Side-chain swaps in an antibody Fv against a Streptomyces response regulator

The target is a response regulator transcription factor from Streptomyces, possibly just one domain of it.

Target sequence: MIGNDECDWAEGPVRRIRHLTEREFEVFILLGRGMSNQAISRLLLVTERTVKAHVTRVLAKLQLESRLQAGLVAQSYTRTAAPN

Starting Fv: VH: EVKLHQSGAELVNPGASVKISCKAPGYFLTFFYFEWVKQRPGHGLEWIGEIYASSGTINYNEKFKDKATFTADTSSNTAYMQLSSLTSDDSAVYYCAKPPYDYWGQGTTVTVSS VL: DIELTQSPSSMYASLGERVTITCKASQDISKWLNWFQQKPGKSPKTLIYHAYLLADGVPSRFSGSGSGQDYSLIISSLEFEDMGIYYCLQGYKLPQTFGGGTKLELK

Computed backbone of the complex, before any changes:
């Protein structure tokens, strides 16, 4: 009866995804695919500086410390959201 | 570019119902809540509620729970709000939007005749 | 419900003037406050997300600040195109609530 399913670090950020703009959400999803800022900038037709700004805003809004954490949250989110 | 397309203006009799549509890109219904907002002259903006089509989650503002009904049709990429038992107080512009309000619909004017 | 009180309800200002509009929440909303501009006959347009994040395409003369219960929208140098009604919105708790609006008119 030990509650070791209480790791909520990913659940908290997922509840905050609603605060992402469409562009921030697109960047967030692509972070979950392990894409570099350069790759994201080419795919979305924006500058790398713009991608960096979106990553910073994603981290602030989801209250995350790193790009790696955002990527892990994005992977967790896409598995549960059935993105098809 | 306009991402949220609402149905046209409505002129309706008291006691009737009206159904407002909000058509979006298909992935919007997959990933995002749809917000519904009322605007009357002199009353500012009021949040009616929201729907998340992917899970069927609906949150109504208690003030509107007996007035508004939300549905969504993923096959047509459209969210709907039905307003029932219309009175003059329901005459307003109604918006759909995506949180965090980076996109708004163009608005649908509903006029309840006397 | 969280009440948002905007001040002033209306104002006149001259071109080039610094304008400050305030929004006070009835409780701490942890910077989950957005600012909107609405022009006659148009949908609202978001200016600021999360108290301080400038939306894409919004001129840099707009800025937002605040924390806790007290928030401000600032226009550093008023332009003719800034005329309209300004609203705040809290997205911290349901139901979401809007401020009463601030009508900004050019002198």
């Amino acid at each position: 009866m030990i509650g070791n399913d209480e790791c909520d670090w990913a659940e908290g950020p997922v509840r905050r995804i609603r605060h992402l703009t469409e562009r921030e959400f697109e960047v967030f999803i692509l972070l979950g695919r392990g894409m570099s800022n350069q790759a994201i900038s080419r795919l979305l037709l924006v500058t790398e500086r713009t991608v960096k700004a979106h990553v910073t805003r994603v981290l602030a809004k989801l209250q995350l410390e790193s790009r790696l954490q955002a990527g892990l949250v994005a992977q967790s989110y896409t598995r549960t959201a059935a993105p098809n | 570019e306009v991402k949220l397309h609402q149905s046209g203006a409505e002129l309706v009799n008291p006691g009737a119902s009206v159904k407002i549509s909000c058509k979006a890109p298909g992935y919007f219904l997959t990933f995002f809540y749809f917000e519904w907002v009322k605007q009357r002259p002199g009353h500012g903006l009021e949040w009616i509620g929201e729907i998340y089509a992917s899970s069927g989650t609906i949150n109504y503002n208690e003030k509107f729970k007996d007035k508004a009904t939300f549905t969504a049709d993923t096959s047509s990429n459209t969210a709907y709000m039905q307003l029932s038992s219309l009175t003059s107080d329901d005459s307003a512009v109604y918006y759909c939007a995506k949180p965090p309000y980076d996109y708004w619909g163009q608005g649908t004017t509903v006029t309840v005749s006397s | 419900d969280i009440e948002l009180t905007q001040s002033p309800s209306s104002m006149y200002a001259s071109l080039g003037e610094r304008v400050t509009i305030t929004c006070k929440a009835s409780q701490d909303i942890s910077k989950w406050l957005n600012w909107f501009q609405q022009k006659p006959g148009k949908s609202p347009k978001t200016l600021i997300y999360h108290a301080y994040l400038l939306a894409d395409g919004v001129p840099s003369r707009f800025s937002g600040s605040g924390s806790g219960q007290d928030y401000s929208l600032i226009i550093s140098s008023l332009e003719f195109e800034d005329m309209g009604i300004y609203y705040c919105l809290q997205g911290y708790k349901l139901p979401q609530t809007f401020g009463g609006g601030t009508k900004l008119e050019l002198k």

Every binding verdict here is computed from predicted structures, so neither structures nor outcomes are measured.

The first step swaps G to A at light-chain position 91, numbering sequentially along each chain. This CDR-L3 glycine only grazes target H19. Introducing alanine sharply lowers predicted affinity, and the starting design remains the parent, the design that swaps are made on. The variant cannot be placed reliably on the target. Perhaps there is no room for a methyl group, or the loop needs glycine's backbone freedom.

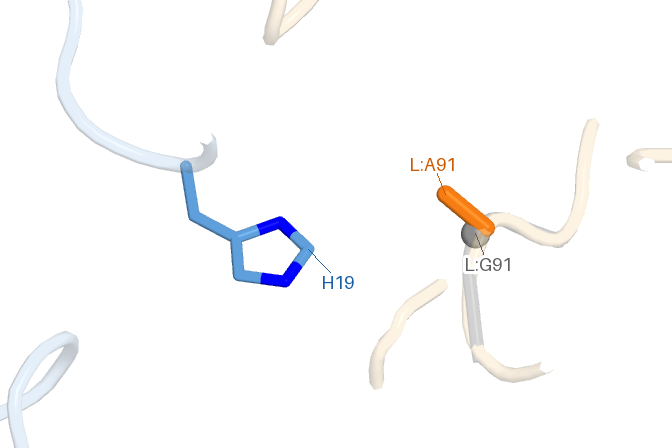
G to A at light-chain position 91, overlaid on the parent's pose near target H19, with the old side chain gray, the new one orange and target residues blue. Each close-up shows one of several predicted models, with close polar atoms joined by dashes; the text goes by what most predictions agree on, which may be fewer bonds.

Next is F to Y at heavy-chain position 31 in CDR-H1, where the phenylalanine rests against target F25 and Y77. The computed verdict is strongly unfavorable, and the swap is dropped. No dependable binding geometry emerges, so contacts cannot explain why one added hydroxyl costs so much in this parent.

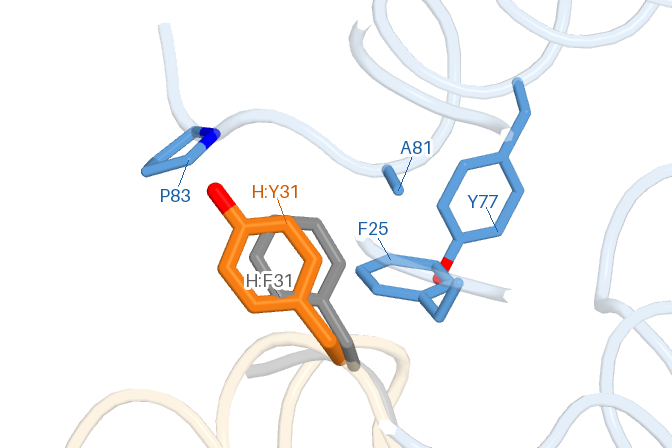
F to Y at heavy-chain position 31, with target F25, Y77, A81 and P83.

The third step combines F to I at heavy-chain position 31 with three light-chain swaps: W to Q at position 32, Y to K at position 52 and L to K at position 54. Heavy-chain F31 meets target F25 and Y77, and light-chain W32 in CDR-L1 lies against target R16, H19 and K61. In CDR-L2, Y52 brushes target A60 and the L54 backbone hydrogen-bonds to target R57. The prediction is a much poorer binder than the parent, so none is kept. The pose is uncertain. Losing aromatic surface or adding lysines near a basic patch could hurt, but no single swap can be blamed.

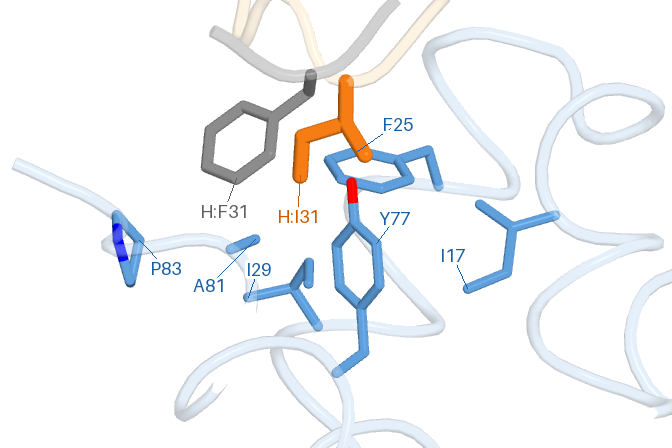
F to I at heavy-chain position 31, overlaid on the parent's pose near target F25, Y77 and their neighbors.

The fourth step tries L to W at light-chain position 54, whose link to target R57 runs through its backbone. The modelled complex is far looser than the parent's, so leucine stays. There is no trustworthy pose to inspect. Tryptophan could offer the same backbone bond, so its bulk may instead disturb the loop.

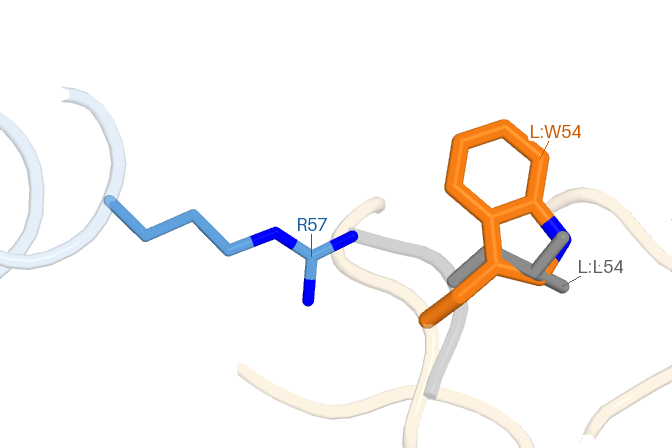
L to W at light-chain position 54, overlaid on the parent's pose beside target R57.

Then comes D to S at heavy-chain position 102 in CDR-H3. The aspartate sits against target T21 and hydrogen-bonds to the backbone of target E22. Relative to the parent, serine greatly lowers expected affinity and is discarded. Its placement is unresolved, but target E22 begins a helix, where exposed backbone NH groups suit a carboxylate. A short, neutral serine is plausibly a poor substitute.

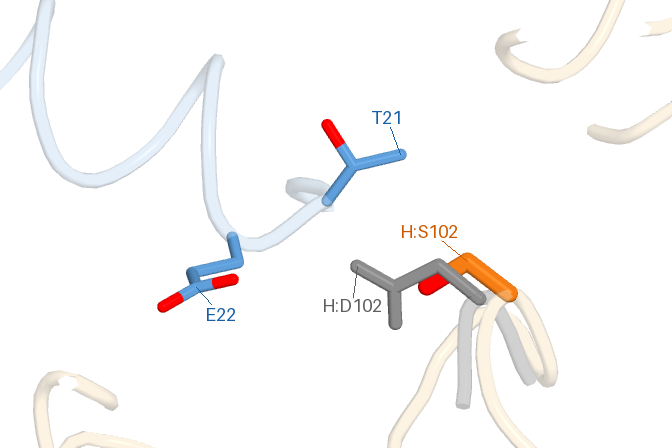
D to S at heavy-chain position 102, overlaid on the parent's pose at target T21 and E22.

The sixth step examines Y to H at heavy-chain position 52, a CDR-H2 residue in marginal contact with target Y77. Predicted binding is enhanced, and this variant becomes the parent. The histidine has no consistent target contact, and light-chain L53 loses its contact with target K61, so the contacts do not explain the gain.

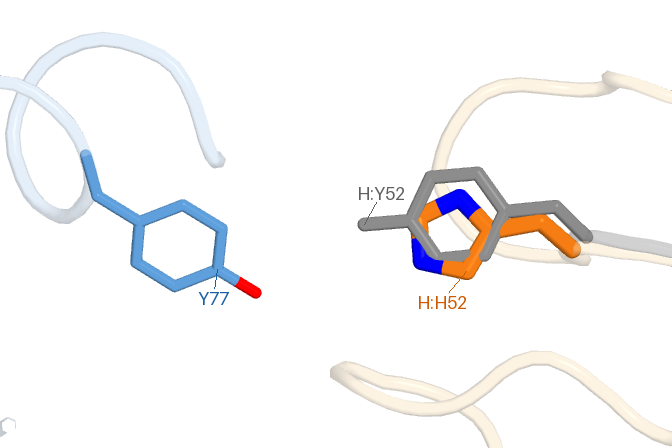
Y to H at heavy-chain position 52, with target Y77.

On the other chain, the next swap is Y to F at light-chain position 52, where the tyrosine skims target A60. Introducing phenylalanine lowers computed affinity, so tyrosine is retained. The new ring makes no lasting contact with the target. The hydroxyl may help through solvation or loop shape, though so faint a contact is thin evidence.

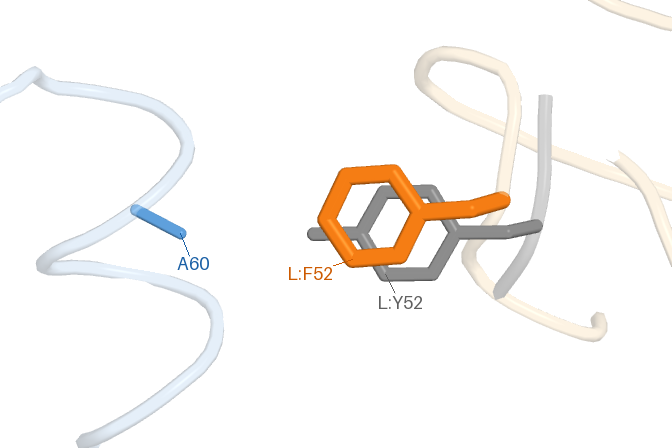
Y to F at light-chain position 52, with target A60.

The eighth step swaps D to N at heavy-chain position 102, replacing the aspartate that engages target T21 and the E22 backbone. The predicted verdict is heavily unfavorable, and the parent stands. The Fv adopts a different pose, with the asparagine hydrogen-bonding to the backbones of target S76, Y77 and R79 and leaning on R79. Asparagine is nearly the shape of aspartate, so this and the serine result suggest that the negative charge helps anchor the original pose.

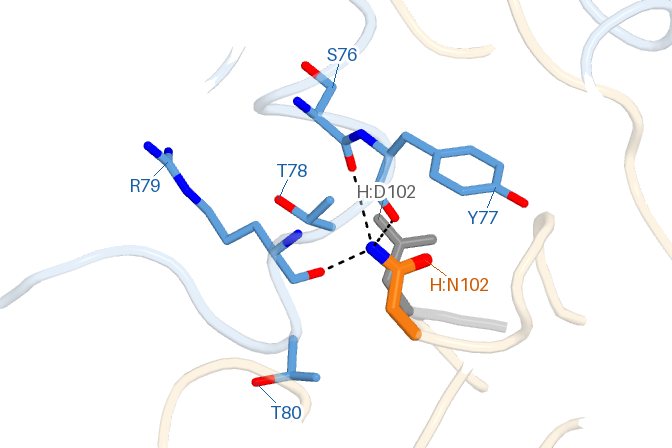
D to N at heavy-chain position 102, with the parent overlaid on the variant's pose near target S76 through T80.

Next comes L to M at light-chain position 53 in CDR-L2, where the leucine now contacts only target R57. This is predicted to be a better binder than the parent and is carried forward. Methionine lies against both target R57 and K61, restoring the contact lost earlier. Its longer, flexible side chain probably fits along the hydrocarbon stems of those basic residues.

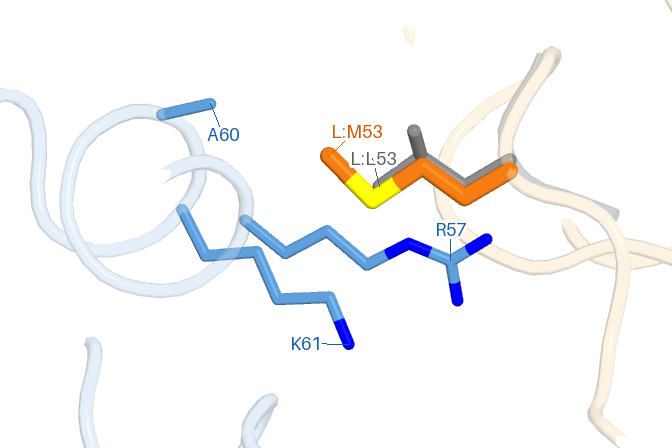
L to M at light-chain position 53, with target R57, A60 and K61.

The tenth step is Q to F at light-chain position 96 in CDR-L3, where the glutamine hardly reaches target R18. The modelled complex is about as tight as the parent's, and the swap is not adopted here. The ring settles against target R18, while heavy-chain K98 stops resting on target E22, so gain and loss may cancel.

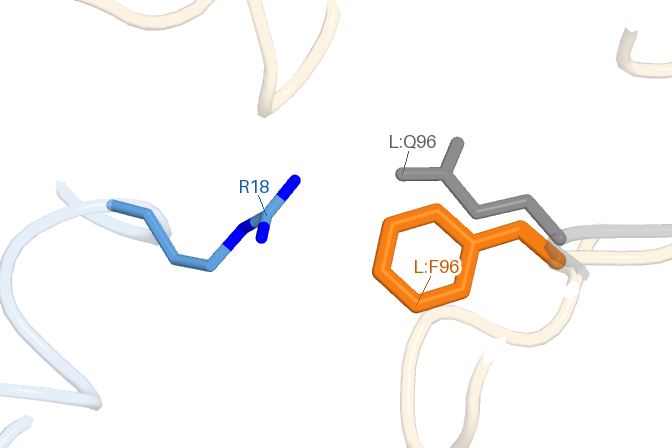
Q to F at light-chain position 96, with target R18.

The following step revisits F to Y at heavy-chain position 31, whose ring still touches target F25 and Y77. Against the current parent, predicted affinity stays near baseline, and phenylalanine remains. Tyrosine keeps target F25 and trades Y77 for A82, perhaps an even exchange. The same swap fares far worse without heavy-chain H52 and light-chain M53, which suggests that its effect depends on the surrounding sequence.

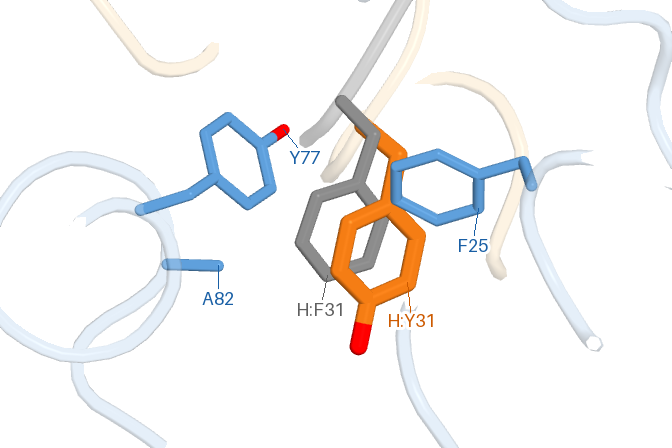
F to Y at heavy-chain position 31, with target F25, Y77 and A82.

The twelfth step makes three heavy-chain swaps, S to G at position 54, S to L at position 55 and P to S at position 99, plus Q to F at light-chain position 96. Neither CDR-H2 serine has a stable target contact. Heavy-chain P99 in CDR-H3 just brushes target R18 and L20, and light-chain Q96 grazes target R18. Computed binding is enhanced, and all four swaps enter the parent.

Heavy-chain L55 now lies across target Y77, T80 and A81, with neighboring G54 lightly touching the latter two. Heavy-chain S99 hydrogen-bonds to the backbone of target R18, and light-chain F96 presses against that arginine. Heavy-chain H52 and the F31 backbone also gain hydrogen bonds to target Y77, and F31 reaches target A81. Added nonpolar coverage and hydrogen bonding probably both help. The credit belongs to the group, since the only member tried alone, light-chain F96, is neutral by itself.

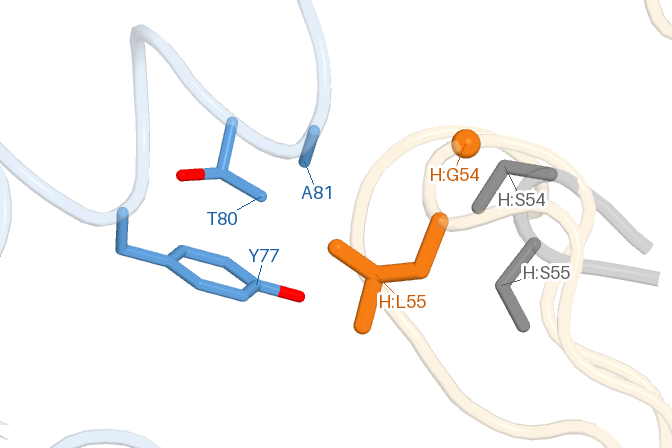
S to L at heavy-chain position 55 and S to G at position 54, with target Y77, T80 and A81.

Another combination follows: F to R at position 32, Y to I at position 33 and E to G at position 50 in the heavy chain, with W to Q at light-chain position 32. In CDR-H1, F32 touches target F25 and Y33 touches target R18, which also forms a salt bridge with E50 of CDR-H2. Light-chain W32 covers target R16, H19 and K61. Introducing the set lowers predicted affinity by a wide margin, and the parent is unchanged.

New contacts do form. Heavy-chain R32 hydrogen-bonds to the target I17 and L20 backbones, touches target F25 and pairs with target E22, as heavy-chain K98 now does. Heavy-chain I33 keeps target R18 and adds W9. However, the heavy-chain E50 salt bridge is gone, and light-chain Q32 holds only target H19. Heavy-chain F31 and L55 no longer pack against target Y77, and heavy-chain K98 loses its bond to target L20. These losses probably outweigh the gains, though no swap is isolated.

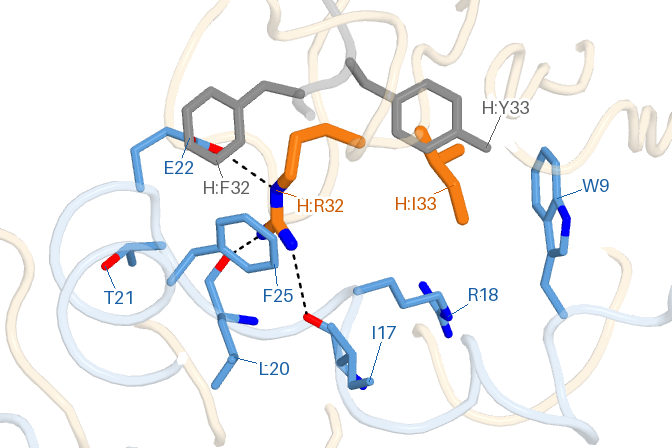
F to R at heavy-chain position 32 and Y to I at position 33, with target residues including W9, R18, E22 and F25.

The next step swaps Y to T at light-chain position 49, a framework residue resting on target T21. The computed verdict is neutral, and the parent keeps tyrosine. Threonine hydrogen-bonds to target K61 instead, and light-chain H50 gains contact with that lysine, which may compensate for the missing ring.

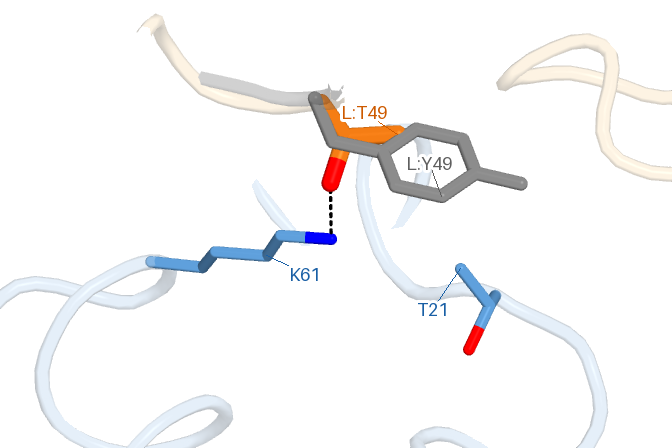
Y to T at light-chain position 49, with target T21 and K61.

The fifteenth step is F to W at heavy-chain position 32, where the phenylalanine leans on target F25. The prediction is a poorer binder than the parent, so the swap is set aside. Tryptophan keeps target F25, adds E22 and hydrogen-bonds to the target L20 backbone, while heavy-chain K98 loses its own bond there. The arginine variant shows the same exchange, so a larger hydrogen-bond donor here may displace a useful lysine interaction.

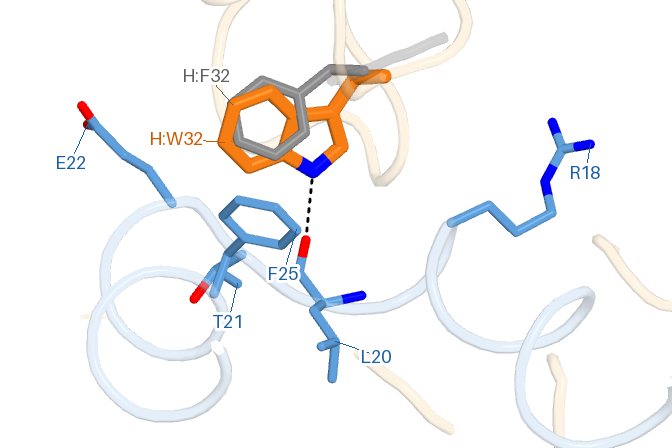
F to W at heavy-chain position 32, with target R18, L20, T21, E22 and F25.

The best design overall comes from the twelfth step and is predicted to bind far better than the start. It carries heavy-chain H52, G54, L55 and S99 with light-chain M53 and F96.

Final Fv: VH: EVKLHQSGAELVNPGASVKISCKAPGYFLTFFYFEWVKQRPGHGLEWIGEIHAGLGTINYNEKFKDKATFTADTSSNTAYMQLSSLTSDDSAVYYCAKSPYDYWGQGTTVTVSS VL: DIELTQSPSSMYASLGERVTITCKASQDISKWLNWFQQKPGKSPKTLIYHAYMLADGVPSRFSGSGSGQDYSLIISSLEFEDMGIYYCLQGYKLPFTFGGGTKLELK

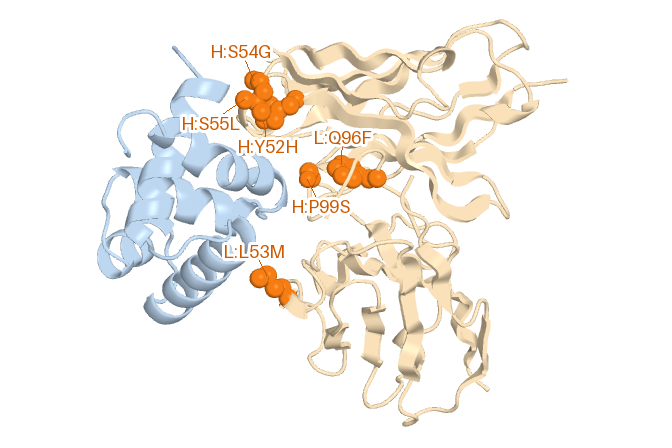
The whole final complex, with the target pale blue, the binder pale orange and side chains that differ from the start as orange spheres.

The predictions favor a binder centered on target R18 through E22. Target R18 is met by the acids of heavy-chain E35 and E50, the rings of heavy-chain Y33 and light-chain F96, and a hydrogen bond from heavy-chain S99. Heavy-chain P100 spans target H19 through T21, and heavy-chain Y27 and Y103 hydrogen-bond to target E22, although these three are untested. The target backbone appears to want a carboxylate at heavy-chain position 102 and an undisturbed K98 on the same loop.

Around that center, the predictions favor phenylalanines at heavy-chain positions 31 and 32 against target F25, histidine at heavy-chain position 52 and, within its group of swaps, leucine at position 55 near target Y77. Light-chain M53 and W32 supply nonpolar surface around target K61. The predictions argue against neutralizing heavy-chain D102, enlarging heavy-chain F32 or light-chain G91 and L54, removing the light-chain Y52 hydroxyl, or replacing several interface aromatics at once.